A phenylalanine sits on a helix of the bacterial RNA polymerase sigma factor WhiG, in a site that mixes nonpolar side chains with arginines and aspartates. WhiG is the target here, and the binder is an 83-residue minibinder.

Target sequence: MSLDAVSPADWDKLSTVDRYSCDSFTFSSHGYDLHIDNELVAEAFASLPKDEQSILILRFVLDLTDEEIGRLMGMSRSAVQRHRTSTLKDLRIKLMAFMPEGG

Starting binder: MSSSSSDNAEVYLAIALIVLLNSKEANPEAKRVAQSMLMEAVESPEISPEIVTRGYRRLMRALRSRRIRRIVRRRYRRWLRRR

Here is the predicted structure of the unmutated complex.
Amino acid sequence: MSLDAVSPADWDKLSTVDRYSCDSFTFSSHGYDLHIDNELVAEAFASLPKDEQSILILRFVLDLTDEEIGRLMGMSRSAVQRHRTSTLKDLRIKLMAFMPEGG
Amino acid sequence: MSSSSSDNAEVYLAIALIVLLNSKEANPEAKRVAQSMLMEAVESPEISPEIVTRGYRRLMRALRSRRIRRIVRRRYRRWLRRR
């Protein structure tokens, strides 16, 4: 986007636009900062317990194996697998709840 | 086929989430495709294997990041082996 051709009157209009509507949905886990710009996904993710947020980041963003996640979180590989499956189910429920279906 | 439709919907949701959780790295076209897949997976618990494969191919065609493509491909290939 070009910044040229903005007049002083346009500055007034720009300052009244909701440029702050997208607060960053930023989440931290194990030193990694995650930013989600999709409002539906960000709200659903934010509603999850911290352990579930961590599993999603470690598995899907950082691409760690269930074994590696288990070592980081003090869980067996099979416990991580069950927790990850439950986490996806919980996330789906949250996504359904936040969908703007008026019906 | 013995794979359940909930397994298909789950993998469809998962590959869309991989893209949407990597918001800074994913290009806009890939995020738009992933969002469409997300809504389908959430609204319809019965996703056919053919829909999963078509969505996967559409998403891979749109994705520009080699890292995200690798993660999505690995998840899709795991689902294929379980079928």

All structures and binding outcomes here are computed predictions, and none is measured in an assay. Each design is made from the baseline, the best binder so far, and compared with it. Edits always refer to binder residues.

## Design 1: P45D

Q: Binder P45, in a loop, only grazes target R92. Will the target be bound less tightly after P45D?

A: No, about equally tightly, as predicted, so the baseline stays. The aspartate forms a salt bridge with target R92, and binder E10 meets target L88. The cost of pulling the charges out of water may offset their attraction.

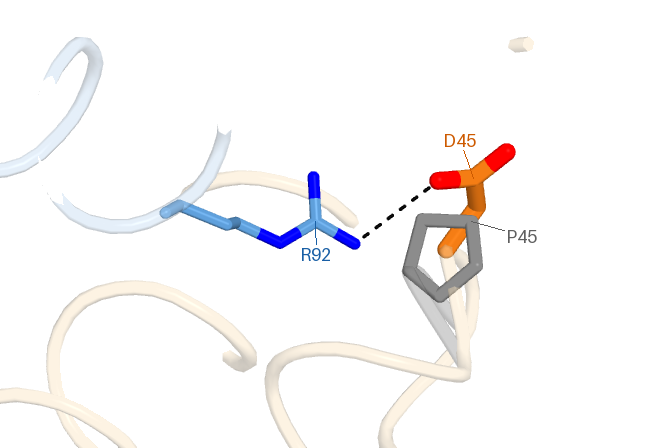
P45D beside target R92, with the old side chain gray, the new one orange and target residues blue. Dashes in these pictures mark polar contacts in a single prediction; the description keeps to bonds found in a majority of the models.

## Design 2: L21A

Q: Binder L21, in helix 1, rests against target I36. Which is predicted to bind more tightly, the L21A variant or the baseline?

A: The baseline, by far. Alanine touches target L34 instead, and the binder shifts, losing a salt bridge to target D37 and backbone hydrogen bonds to target R92. Leucine's bulk probably helps seat the whole binder.

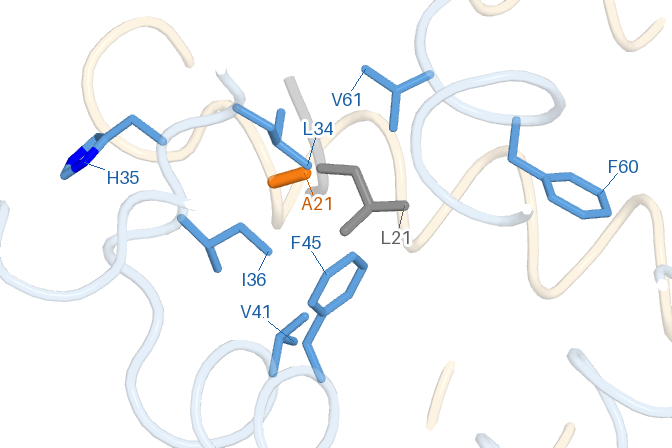
L21A among target L34, I36, F45 and F60.

## Design 3: L21V+N22R

Q: Binder L21 contacts target I36, while binder N22, in the next loop, brushes target F60 and V61. Would L21V+N22R tighten or loosen the predicted grip?

A: Loosen it. Valine touches target L34, I36, F45 and V61. The arginine hydrogen-bonds to the backbone of target V61, but binder R67 loses its own bond there, and binder I71 leaves target D63. Either edit could be responsible.

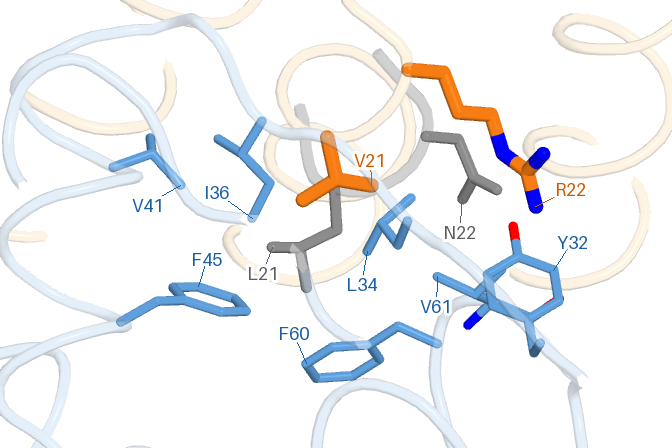
L21V+N22R with target L34, I36, F45 and V61.

## Design 4: I18M+L21R

Q: In helix 1, binder I18 lies against target F60, and binder L21 against target I36. Will the target be bound less tightly after I18M+L21R?

A: Yes, far less tightly in the prediction, which cannot place the binder reliably. A charge among nonpolar target residues is a plausible cause, though the edits are not tested apart.

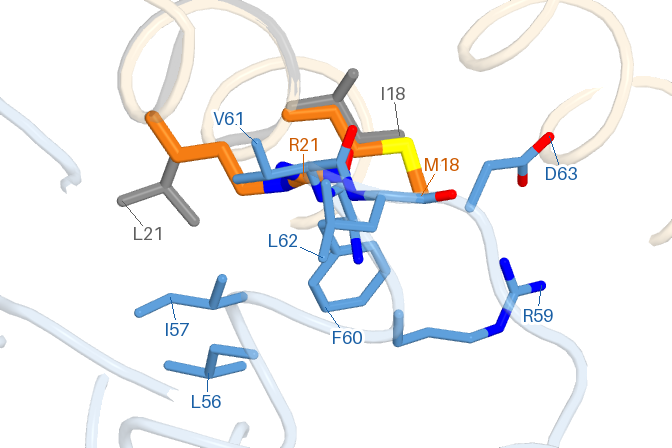
I18M+L21R laid onto the baseline's pose, near target I57, F60 and V61.

## Design 5: I15L+A41G

Q: Binder I15, in helix 1, has no lasting target contact, and the backbone of binder A41, in helix 2, hydrogen-bonds to target R92. Which binds more tightly, I15L+A41G or the baseline?

A: Neither; the predictions look equivalent, and the baseline stays. The leucine likewise finds no consistent partner, and glycine keeps the hydrogen bond, which needs no side chain from the binder.

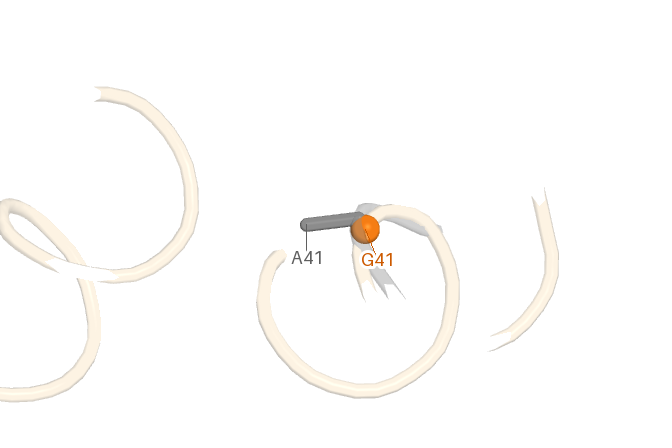
A41G, with no target residue near enough to draw.

## Design 6: L21N

Q: Binder L21 offers a nonpolar side chain to target I36. Would L21N tighten or loosen the predicted grip?

A: Loosen it greatly, leaving no dependable binding arrangement. Asparagine is close to leucine in size but polar, which suggests that this position needs nonpolar character as well as bulk.

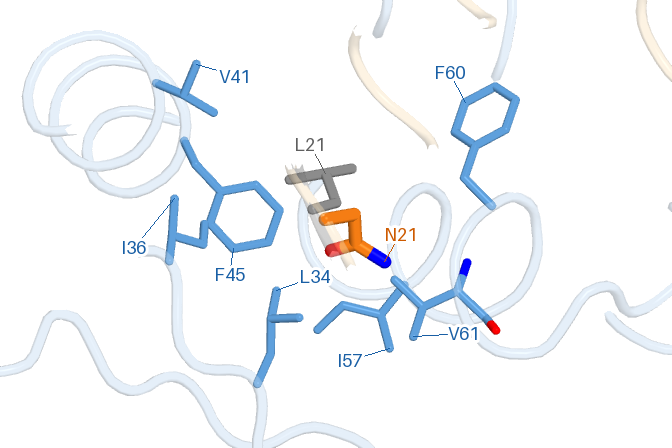
L21N laid onto the baseline's pose, among target I36, F45 and F60.

## Design 7: L13M

Q: Binder L13, in helix 1, leans on target R92. Will the target be bound less tightly after L13M?

A: No, predicted binding is about the same, and the edit is not kept. Methionine still touches target R92 and also reaches target L88. Either nonpolar side chain seems adequate here.

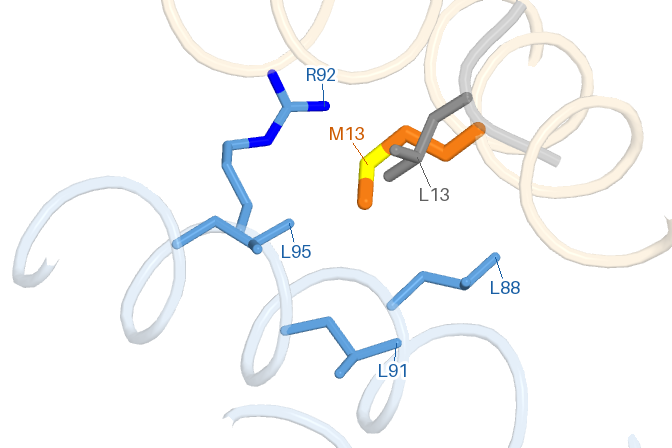
L13M with target L88, L91, R92 and L95.

## Design 8: K24R+Q35M

Q: Binder K24, in a loop, lies against target H35, and binder Q35, in helix 2, skims target N38. Which is predicted to bind more tightly, K24R+Q35M or the baseline?

A: The variant, which becomes the baseline. Arginine keeps the contact with target H35, methionine lightly touches target N38, L40 and V41, and binder E10 meets target L88. Arginine's flat tip may suit the histidine ring, and methionine its partly nonpolar neighbors, but neither edit can be credited alone.

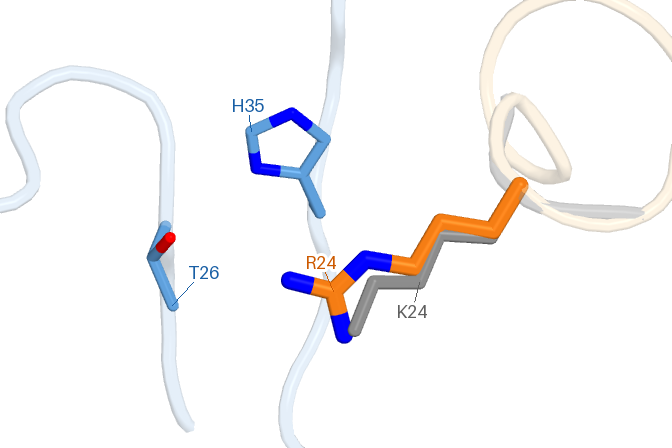
K24R beside target T26 and H35.

## Design 9: L21A+I71R

Q: Binder L21 now contacts target I36 and V61, while binder I71, in helix 4, meets target D63. Would L21A+I71R tighten or loosen the predicted grip?

A: Loosen it greatly. The arginine gains a salt bridge with target D63 and hydrogen bonds to the backbone of target F60 and V61, but sits near the positive target R59. Alanine only grazes target L34 and V61, and binder S23 and R67 lose hydrogen bonds. Since L21A alone fares similarly, the missing leucine is the likelier cause.

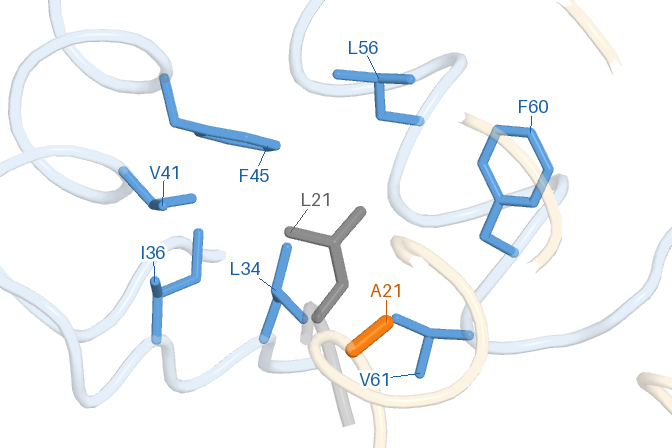
L21A among target L34, I36, F45 and V61.

## Design 10: V42E

Q: Binder V42, in helix 2, nestles against target L95, M96 and M99, and its backbone hydrogen-bonds to target R92. Will the target be bound less tightly after V42E?

A: Yes, weaker binding is predicted. Of those partners, glutamate keeps only target M96, and binder S44 also loses its backbone bond to target R92. A charged group probably suits this nonpolar patch poorly.

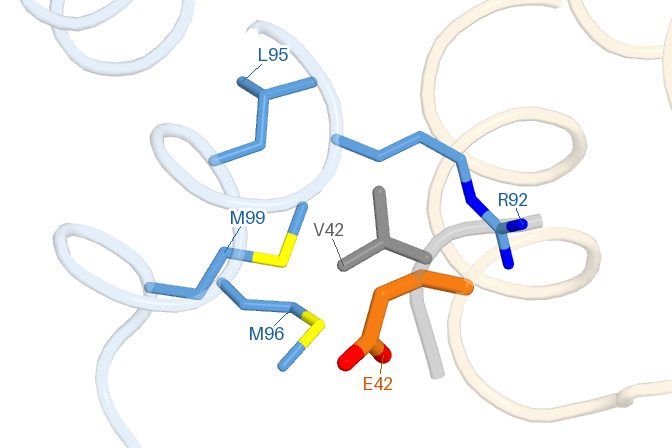
V42E with target R92, L95, M96 and M99.

## Design 11: S23D

Q: Binder S23, in a loop, touches target D37 and hydrogen-bonds to its backbone. Which is predicted to bind more tightly, S23D or the baseline?

A: The baseline does. Aspartate still touches target D37, but the hydrogen bond goes, as does binder K31's salt bridge to that residue. Repulsion between the two aspartates is a likely reason.

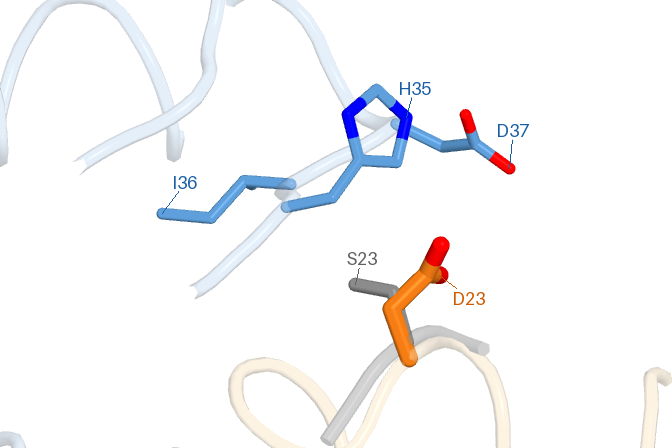
S23D beside target H35, I36 and D37.

## Design 12: V42W

Q: Binder V42 presents a compact side chain to target L95, M96 and M99. Would V42W tighten or loosen the predicted grip?

A: Loosen it greatly. Tryptophan keeps target M96 and M99 but loses L95, and the backbone bonds from binder positions 42 and 44 to target R92 disappear. The ring may be too large to let helix 2 sit close.

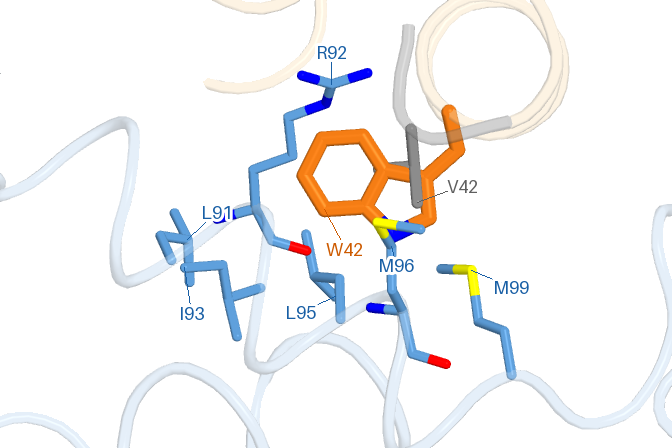
V42W with target R92, L95, M96 and M99.

## Design 13: S23K

Q: Binder S23 holds the backbone of the acidic target D37. Will the target be bound less tightly after S23K?

A: Yes, far less tightly, by prediction. Lysine does not pair with target D37 and merely brushes target Y32 and D33. Binder R24 leaves target H35, and binder R67 loses its bond to target V61. With both charges disfavored, this position seems to suit a small, neutral side chain.

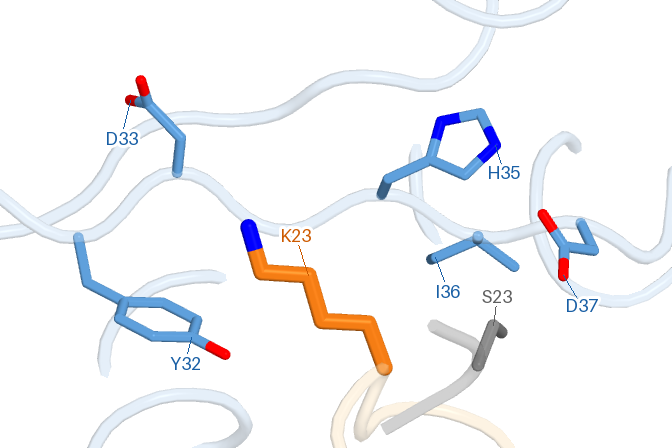
S23K near target Y32, D33, H35 and D37.

## Design 14: R75E

Q: Binder R75, in helix 4, sits close to another positive charge, target R84. Which is predicted to bind more tightly, R75E or the baseline?

A: The variant, by far, and it becomes the baseline. Glutamate forms a salt bridge with target R59 and lies against target F60. Binder I71 also reaches target F60, and binder L21 meets target F45. Reversing the charge probably turns repulsion into attraction and lets the nonpolar contacts close up.

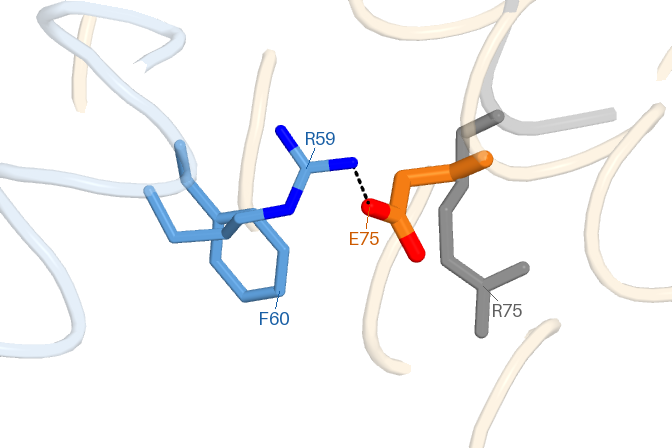
R75E beside target R59 and F60.

## Design 15: A14M

Q: Binder A14, in helix 1, now touches target F60. Would A14M tighten or loosen the predicted grip?

A: Loosen it. Methionine touches target F60 too, so the contacts do not explain the result. Crowding by the longer side chain is one possibility.

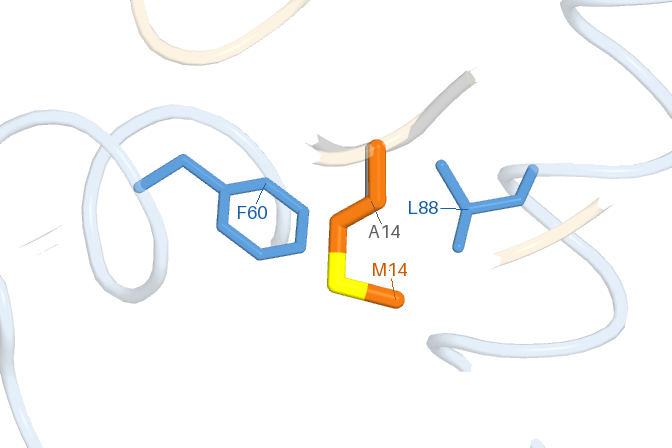
A14M with target F60 and L88.

## Design 16: K31R

Q: Binder K31, in helix 2, forms a salt bridge with target D37. Will the target be bound less tightly after K31R?

A: No, about equally tightly in the model, and the baseline stays. Arginine makes no consistent target contact, and binder S23 also lets go of target D37. These links may be dispensable, so the earlier S23 results may owe more to the incoming side chains than to the lost bond.

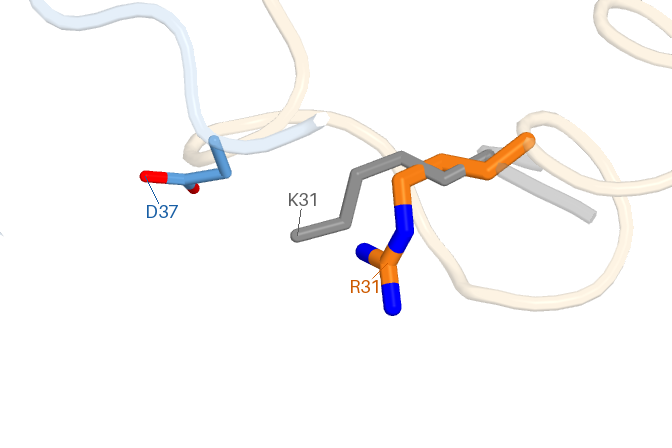
K31R near target D37.

## Design 17: A34G+E43R

Q: In helix 2, binder A34 has no regular target partner, and binder E43 rests on target M99. Which binds more tightly, A34G+E43R or the baseline?

A: Neither; the predictions look equivalent, so these edits are not kept. Glycine gains no lasting contact, and arginine still rests on target M99. That contact probably depends little on charge.

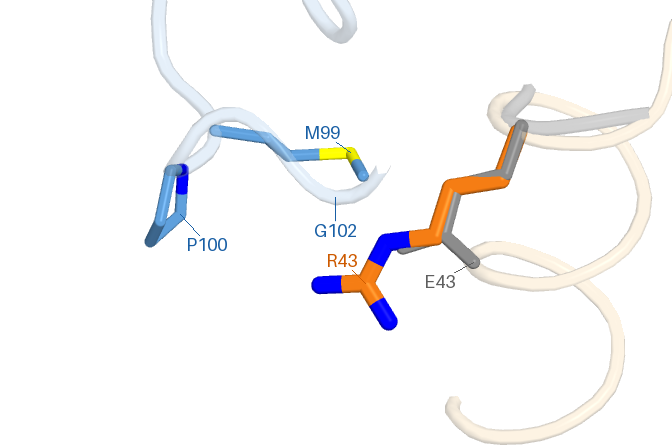
E43R with target M99, P100 and G102.

## What the target wants

The best design overall carries K24R+Q35M+R75E. It is predicted to bind far more tightly than the starting binder, and its interface is modelled with confidence.

Final binder: MSSSSSDNAEVYLAIALIVLLNSREANPEAKRVAMSMLMEAVESPEISPEIVTRGYRRLMRALRSRRIRRIVRREYRRWLRRR

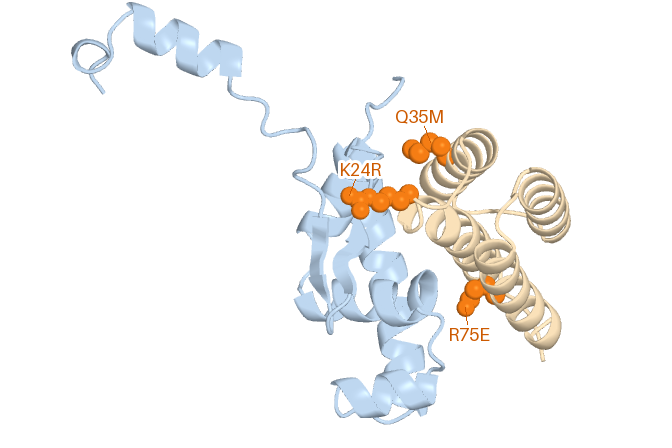
The final complex, with the target pale blue, the binder pale orange and the side chains changed from the start as orange spheres.

The predictions favor a nonpolar core around target F60, supplied by binder A14, L17, I18, L21 and I71. Binder position 21 also reaches target I36 and F45, and every design that replaces its leucine fares worse. At binder position 14, alanine is preferred to methionine. A second patch, target L95, M96 and M99, favors a compact nonpolar side chain such as binder V42.

Around this core, the predictions favor a small, neutral serine at binder position 23, against the backbone of target H35 and D37, and binder R24 and M35 as a pair. The clearest gain comes from a negative charge at binder position 75, facing target R59. Binder positions 13, 15, 31, 34, 41, 43 and 45 tolerate the edits tried without benefit.

The predictions argue against shrinking binder L21 or making it polar, placing a charge at binder position 23, putting an acid or a large ring at binder position 42, and keeping arginine at binder position 75. An added salt bridge need not improve predicted binding: the one that accompanies a gain also replaces a like-charge encounter and comes with extra nonpolar packing.